User: How does this starting design, a 91-residue minibinder, sit on its target, a mycoredoxin from unclassified Caldilineaceae?

Target: MSDQKDSQVVVYSTTWCPDCIMAKKVLDSMKVDYTDINIEQDPDAVETVLSINNGSRSVPTIVFADGSTLTEPSVVVLRNRIEELSLAG

Starting design: SEKRERLIRFASRALDQFAEILEEIGDEEALEMIKRLKELVRSDLEGFIDALDEFAEKIKSLDIDEEYKKIMKDMIEEIKEKAKEVLEEEQ

Structure prediction before any mutation:
Amino acid sequence: MSDQKDSQVVVYSTTWCPDCIMAKKVLDSMKVDYTDINIEQDPDAVETVLSINNGSRSVPTIVFADGSTLTEPSVVVLRNRIEELSLAG
Amino acid sequence: SEKRERLIRFASRALDQFAEILEEIGDEEALEMIKRLKELVRSDLEGFIDALDEFAEKIKSLDIDEEYKKIMKDMIEEIKEKAKEVLEEEQ
């Protein structure tokens, strides 16, 4: 267990979303602790995604503990943010 | 069918992501295999599944980090699972 505070990463996703699967595989490979929220049958989660994305149901939408977000990030962008926030396990 | 169209969109998007990675390394054979896969998912779902296995073998020889090879292989398994579901429902 590291001396830094543990961070919670939340991934909003759907089941038929290759970008979502790719993002989760990157998180898995970097051993990031995250919660996956499937929005398909969760209206509150949909509203959260819409609020973050100015009315777009864009997935994956990834929320970090510092309040920052990434929407549909490339592999490189996602890896860089994880490193910047020291989330890799 | 709706599931067939959903699969085509899903697979095509995943294959485009693979192409983005592969264009950076310039492996023309792998890029041609992706083009064939995008055609097959529309025209021959059984052939598509077989071609995915062939592409998975090609991934082993790519000059990229093993992390990316694992991610791509795992995505191929996701695509295959969904394709088999569609094939079973259409038969």
């Amino acid at each position: 267990m590291s001396d830094q505070k543990d961070s919670q990463v939340v991934v909003y996703s759907t089941t038929w979303c290759p970008d979502c699967i790719m993002a989760k595989k990157v998180l898995d490979s970097m051993k990031v602790d995250y919660t996956d929220i499937n929005i398909e049958q969760d209206p509150d989660a949909v509203e959260t995604v819409l609020s973050i994305n100015n009315g777009s149901r864009s997935v994956p939408t990834i929320v970090f503990a510092d309040g920052s977000t990434l929407t549909e990030p490339s592999v490189v962008v996602l890896r860089n943010r994880i490193e910047e926030l020291s989330l890799a396990g | 069918s709706e599931k067939r169209e959903r699969l085509i969109r899903f697979a095509s998007r995943a294959l485009d992501q693979f192409a983005e990675i592969l264009e950076e390394i310039g492996d023309e054979e792998a890029l041609e295999m992706i083009k064939r896969l995008k055609e097959l998912v529309r025209s021959d779902l059984e052939g598509f599944i077989d071609a995915l296995d062939e592409f998975a073998e090609k991934i082993k020889s790519l000059d990229i980090d093993e992390e990316y090879k694992k991610i791509m292989k795992d995505m191929i398994e996701e695509i295959k699972e969904k394709a088999k579901e569609v094939l079973e429902e259409e038969q």

Advisor: The structures and changes in binding described here are all computed, not measured. The binder uses helices 1 and 4. On helix 1, R6 and F10 meet target W16, with F10 extending over C17, P18 and I21, while binder R13, Q17 and F18 cover target P18, D19 and M22. On helix 4, I71, D74 and M75 lie along the target helix running from P18 to V26. Binder K82 touches target W16 at one end, and binder E67 and Y68 reach target S29, V75 and R79 at the other.

User: The first trial is L7F/K82R. Binder L7 only grazes target W16, while K82 rests against it. Does the variant gain or lose affinity?

Advisor: It gains predicted affinity and becomes the parent, the design that further mutations build on. F7 and R82 both contact target W16, and R82 hydrogen-bonds to the backbone of target T15. Enclosing the tryptophan and adding that bond may both help.

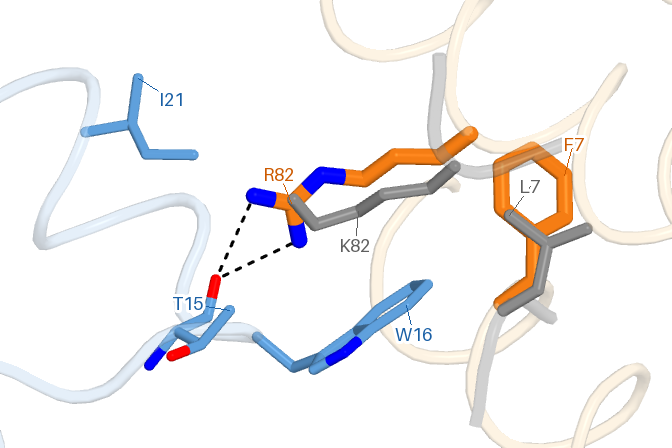
L7F and K82R are shown with old side chains in gray, new ones in orange, and target T15, W16 and I21 in blue. Only one of the repeated predictions is pictured each time, with dashes for its possible hydrogen bonds; a bond that most other predictions lack is treated as absent in the text.

User: Binder R13 touches target P18 and forms a salt bridge with D19, while binder Q17 meets target D19 and M22. Is binding better after R13K/Q17L?

Advisor: Predicted binding is about the same, so the parent stays. K13 keeps the salt bridge, and binder L17 and A14 settle against target P18. Preserving the positive charge probably makes the swap tolerable.

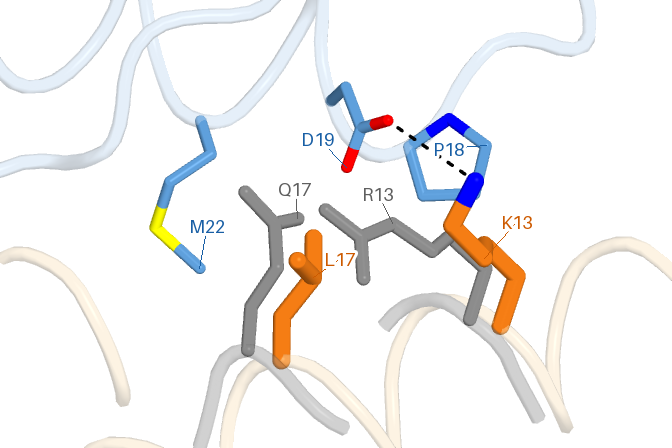
R13K and Q17L are shown with target P18, D19 and M22.

User: Binder F10 spans target W16, C17, P18 and I21, and binder Y68 lies against target V75 and R79. Does F10E/Y68L disrupt association?

Advisor: Yes, predicted association is severely disrupted, and the binder cannot be placed reliably. A carboxylate on that largely nonpolar patch is a likely cause, though Y68L may contribute.

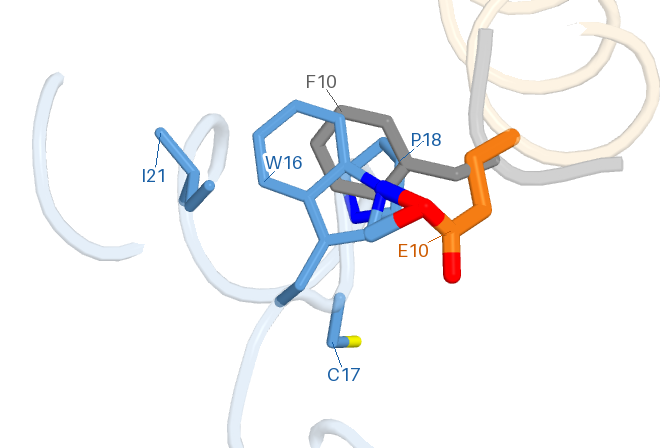
F10E is shown with target W16, C17, P18 and I21.

User: Binder A14, on helix 1, just brushes target P18, and binder I71 sits among target M22, K25 and V26. Does A14W/I71V undermine what the parent does well?

Advisor: Yes, it greatly undermines predicted binding, leaving no dependable model of the complex. Tryptophan may be too large for the space around alanine, but this pair cannot separate that from the effect of valine.

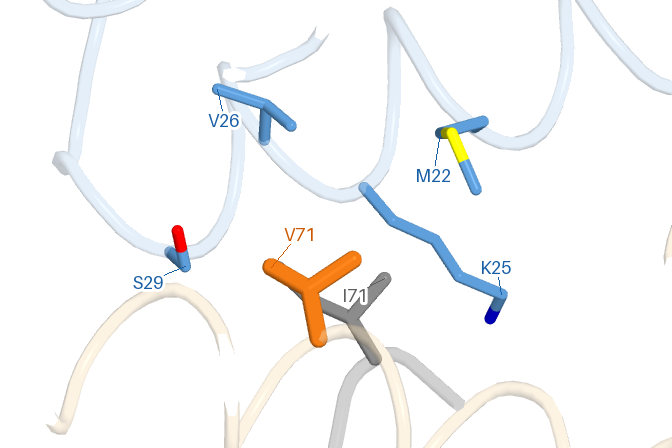
I71V is shown with target M22, K25, V26 and S29.

User: R13L/A14K replaces the arginine paired with target D19 and the alanine beside target P18. Tell me what it does to affinity.

Advisor: It lowers predicted affinity sharply, and the binder's position becomes uncertain. Leucine cannot form the salt bridge, and lysine at 14 may crowd the interface instead of replacing it.

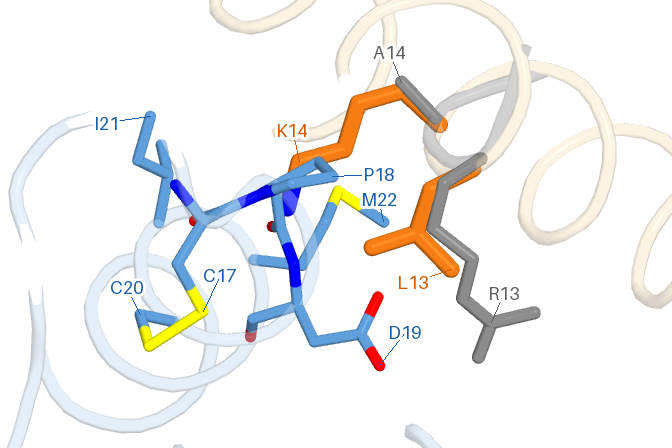
R13L and A14K, laid onto the parent's pose, are shown with target C17 through M22.

User: Binder F10 covers the patch around target P18, and binder R82 holds target T15 and W16. Does F10H/R82N cost us any binding?

Advisor: Yes, much of the predicted binding is lost, with no trustworthy arrangement to inspect. Histidine is more polar than phenylalanine, and asparagine has far less reach than arginine, so both could loosen the hold around target W16.

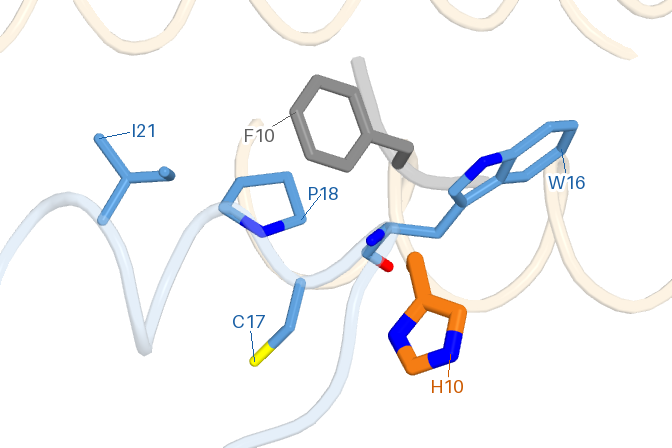
F10H is shown with target W16, C17, P18 and I21.

User: Y68Q/R82M changes that same arginine and the tyrosine on target V75 and R79. Does it gain or lose affinity against the parent?

Advisor: It loses a great deal of predicted affinity. Q68 makes no lasting contact, and binder E67 loses its salt bridge to target R79. M82 still touches target W16, now joined by binder K3, but cannot supply the hydrogen bond to target T15. Both ends of the interface seem to suffer.

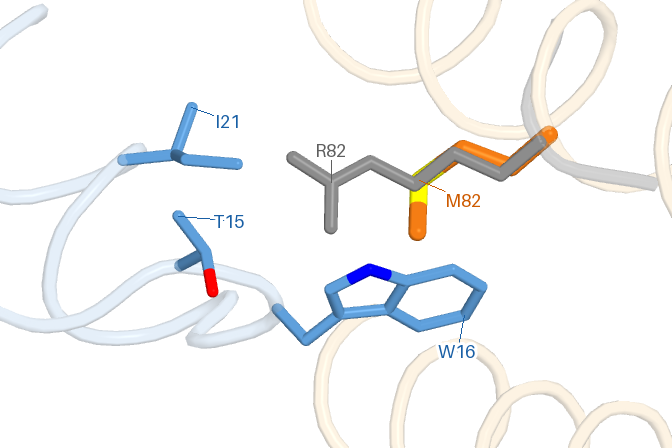
R82M is shown with target T15, W16 and I21.

User: Y68I/E78A replaces that tyrosine along with a helix 4 glutamate touching target I21. Is binding better?

Advisor: No, it is predicted to be worse. A78 still reaches target I21, but I68 only skims target V75, and binder M75 loses target M22. Isoleucine probably covers too little of the surface that tyrosine spans and offers nothing in exchange.

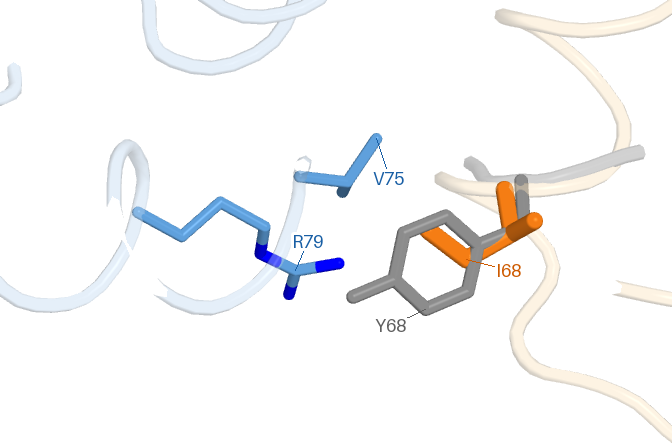
Y68I is shown with target V75 and R79.

User: Binder Y68 leans on target V75 and R79, and binder I71 on target M22, K25 and V26. Does Y68F/I71F disrupt association?

Advisor: Yes, modelled association is badly disrupted, and no clear placement emerges. Position 68 loses only a hydroxyl, so crowding by the new ring at 71 is my first suspicion, although neither mutation is tested alone.

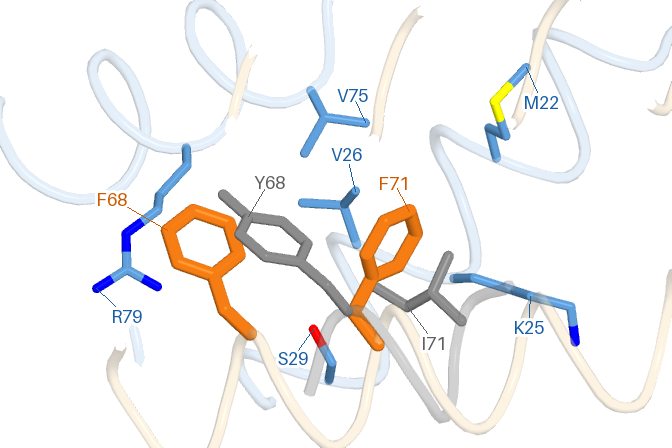
Y68F and I71F are shown with target M22, K25, V26, S29, V75 and R79.

User: Binder E67 hydrogen-bonds to target S29 and pairs with R79, while binder F10 covers target W16, C17, P18 and I21. Does F10L/E67M undermine the parent?

Advisor: Yes, predicted binding weakens. L10 retains only target W16 and P18, and M67 meets target S29, M30 and R79 without the polar bonds. Binder R82 also loses its bond to target T15. Leucine may be too small to replace the ring, though the change at 67 could matter too.

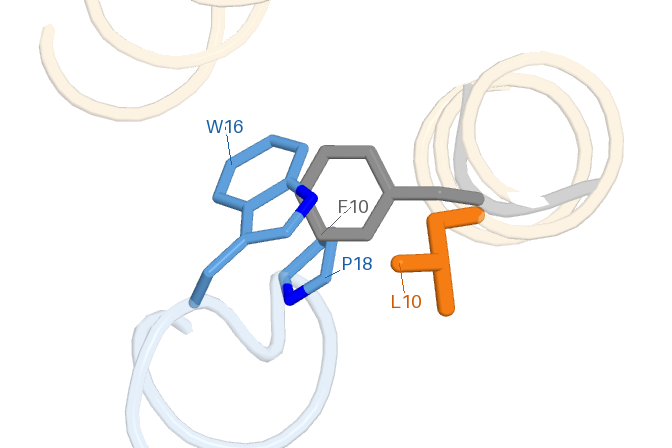
F10L is shown with target W16 and P18, with the parent laid onto the new pose.

User: Q17R/E67V changes that same glutamate and the glutamine beside target D19 and M22. What does it do to affinity?

Advisor: It raises predicted affinity, and this variant becomes the parent. R17 keeps both contacts and adds a salt bridge to target D19, while binder A14 closes onto target P18. V67 merely grazes target R79. The extra charge pairing at D19 plausibly outweighs whatever is given up at 67.

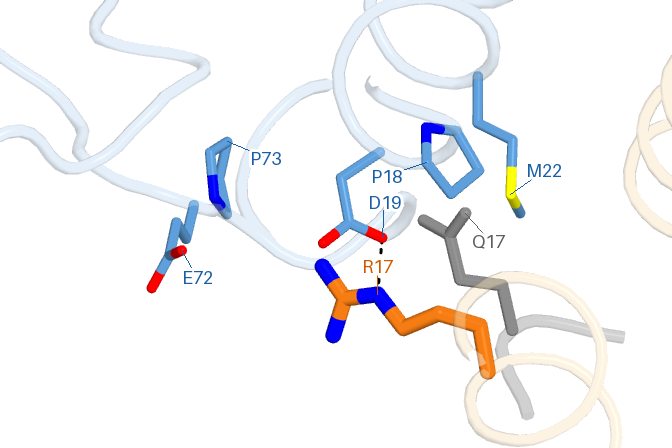
Q17R is shown with target P18, D19, M22, E72 and P73.

User: Binder R13 also pairs with target D19, and binder M75 nestles among target P18, I21 and M22. Does R13M/M75Q cost us anything?

Advisor: Yes, the predicted loss of binding is large. M13 keeps target P18 but has no salt bridge. Q75 hydrogen-bonds to that proline's backbone and still touches M22, yet leaves target I21. A salt bridge from binder D65 to target R79 also disappears. The new hydrogen bond apparently cannot repay the lost charge pairing and nonpolar contact.

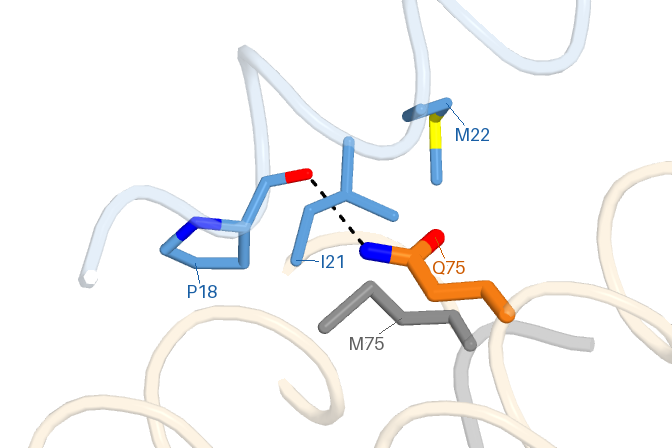
M75Q is shown with target P18, I21 and M22.

User: In this parent, binder Y68 touches target V75 and V76, and binder I71 touches target M22, V26 and V75. Does Y68D/I71V gain or lose affinity?

Advisor: It gains predicted affinity and is the new parent. D68 contacts target V75 and forms a salt bridge with R79, while V71 fits against target M22, K25 and V26. Binder R17 gains a hydrogen bond to the backbone of target P73, and binder V67 reaches target M30. Unlike the earlier replacements at 68, aspartate offers a complementary charge, which may explain the gain. Valine's acceptance here also points toward A14W as the problem in A14W/I71V.

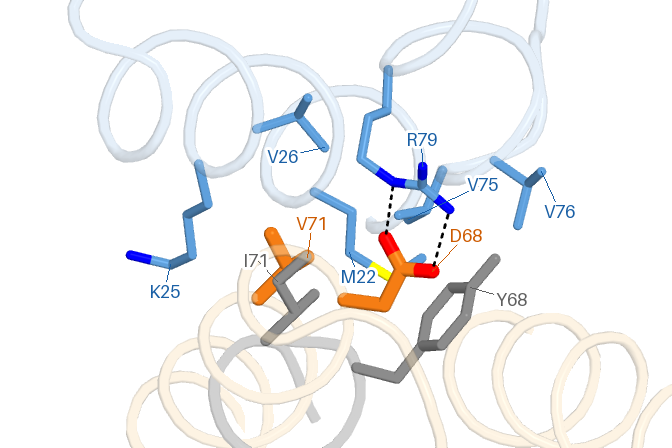
Y68D and I71V are shown with target M22, K25, V26, V75, V76 and R79.

User: Binder R6 rests on target W16. Binder D65, in a loop, pairs with target R79 but lies near the like charge of target E83. Is binding better after R6K/D65N?

Advisor: No, it is essentially unchanged in the prediction, and the parent stays. K6 still meets target W16, and N65 touches target R79 without a salt bridge. Removing an attraction and a repulsion together may roughly cancel out.

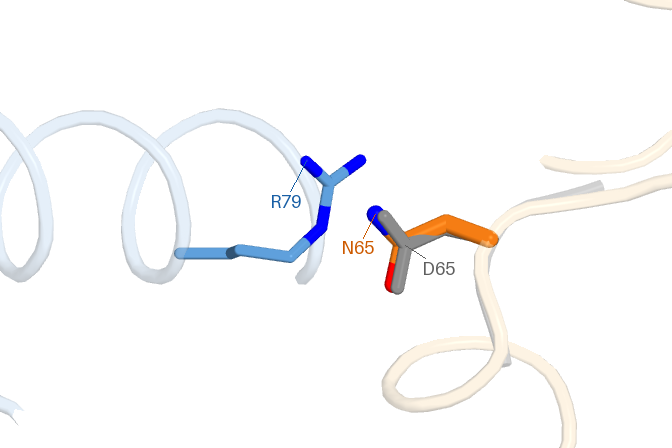
D65N is shown with target R79.

User: K3L/D65N combines that loop mutation with a change at a helix 1 lysine that has no stable target contact. Does it disrupt association?

Advisor: No, predicted association is about the same, so the parent is kept. L3 reaches target W16, but N65 again lacks the salt bridge, and binder R17 loses its bond to target P73, as it does in the previous trial. The added contact may be minor or offset by those losses.

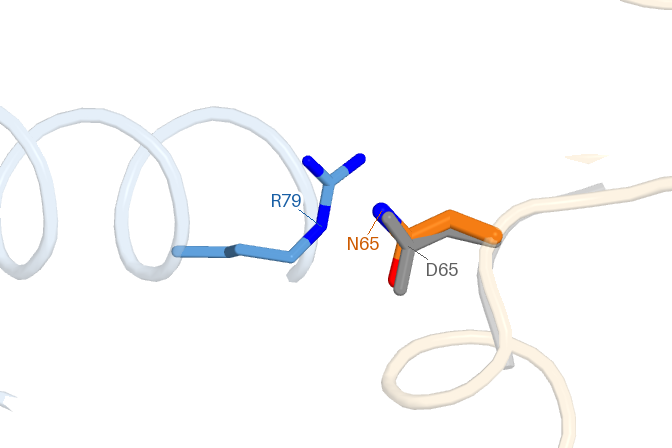
D65N is shown beside target R79.

User: Binder R17 engages target D19, M22 and P73, and binder F18 presses on target M22. Does R17L/F18D undermine the parent?

Advisor: Yes, predicted binding falls steeply. L17 touches target P18, D19 and M22 without arginine's polar bonds, and D18 hardly reaches M22. Binder V67 also loses target M30 and R79. Leucine is tolerated at 17 in R13K/Q17L, which casts suspicion on the new charge at 18, but here it displaces arginine and may cost more.

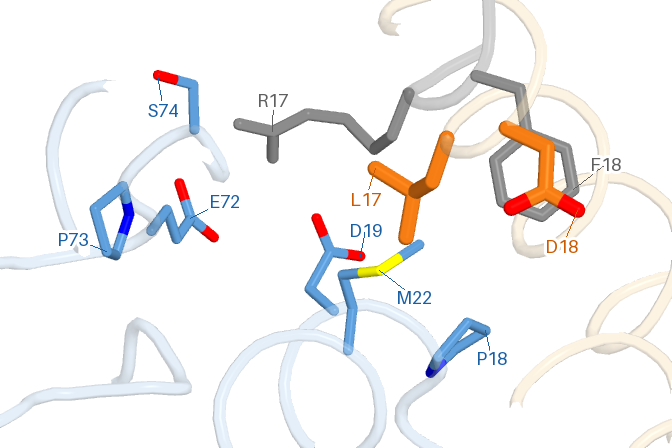
R17L and F18D are shown with target P18, D19, M22, E72, P73 and S74.

User: The binder's own I21, on helix 1, lightly brushes target V75, while binder M75 contacts target P18, I21 and M22. Tell me what I21K/M75Y does to affinity.

Advisor: It lowers predicted affinity greatly, and the model settles on no convincing complex. A rigid tyrosine may not fit where flexible methionine does, and lysine could disturb the binder's own packing.

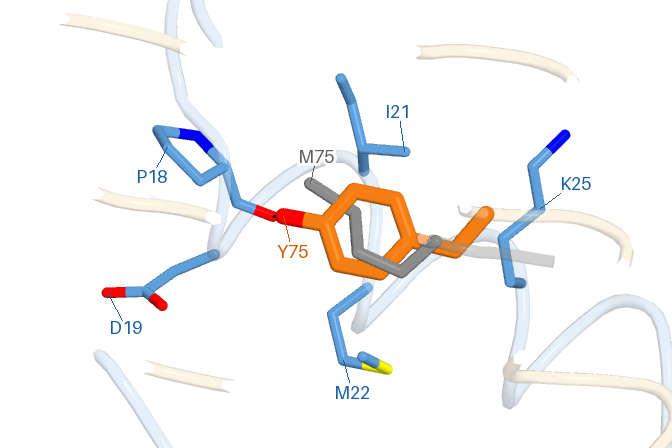
M75Y is shown with target P18, D19, I21, M22 and K25.

User: R17Y/E78N replaces the arginine bonded to target D19 and P73 and the glutamate against target I21. Does it cost us binding?

Advisor: Yes, a large loss is predicted. Y17 touches target D19, M22 and V75 and hydrogen-bonds to the backbones of P73 and V75, while N78 retains target I21. Losing the salt bridge to D19 is a plausible cause, though the contacts do not fully explain so large a drop.

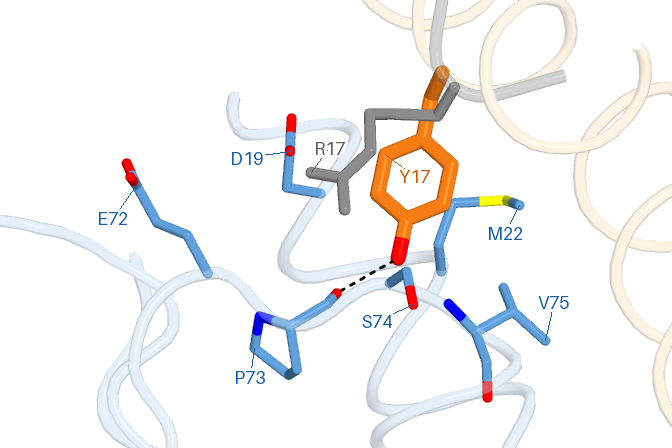
R17Y is shown with target D19, M22 and E72 through V75.

User: Binder R6 lies against target W16, and binder V71 against target M22, K25 and V26. Does R6M/V71F gain or lose affinity?

Advisor: It loses predicted affinity heavily. M6 keeps target W16, but F71 retains only target M22. Binder F18 loses M22, and binder R17 loses its bond to target P73. Both variants with phenylalanine at 71 fare very poorly, suggesting that the ring pushes the surfaces out of register.

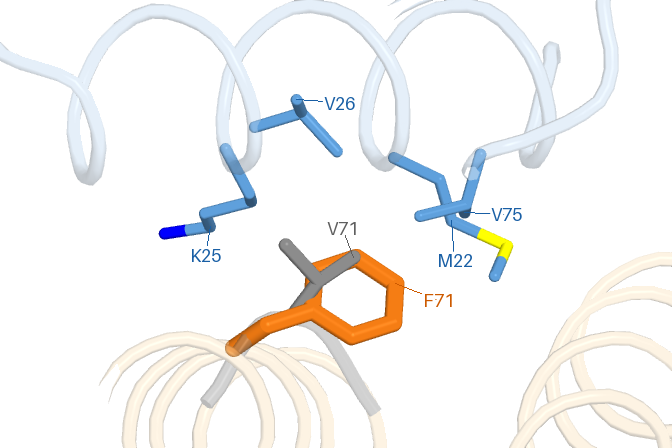
V71F is shown with target M22, K25, V26 and V75.

User: Which design comes out best overall?

Advisor: The parent carrying L7F/Q17R/E67V/Y68D/I71V/K82R, which has a confidently modelled interface and is predicted to bind far better than the starting design.

Final design: SEKRERFIRFASRALDRFAEILEEIGDEEALEMIKRLKELVRSDLEGFIDALDEFAEKIKSLDIDEVDKKVMKDMIEEIKERAKEVLEEEQ

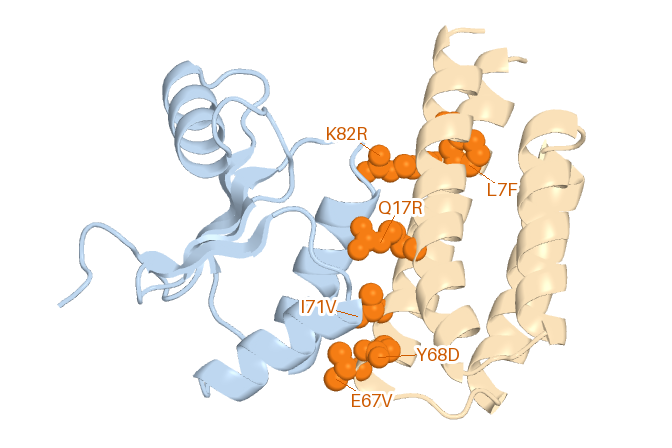
The final complex is shown with the target in pale blue, the binder in pale orange, and side chains that differ from the start as orange spheres.

User: What does this target want from a binder?

Advisor: The predictions favor a snug nonpolar center bordered by complementary charges, though paired mutations make each position's role an inference. Around target W16 and P18, they favor aromatic rings at binder 7 and 10, with arginine at 82 reaching the backbone of target T15. Along target I21, M22 and V26, they favor phenylalanine at binder 18, flexible methionine at 75 and a compact branched residue such as valine at 71. Target D19 suits positive side chains at binder 13 and 17, while target R79 suits aspartate at binder 68. Binder positions 3, 6 and 65 appear more forgiving.

The predictions argue against bulky residues at binder 14, 71 and 75, polar replacements at 10, 18 and 75, and removing either positive charge beside target D19, even when a new hydrogen bond comes in exchange.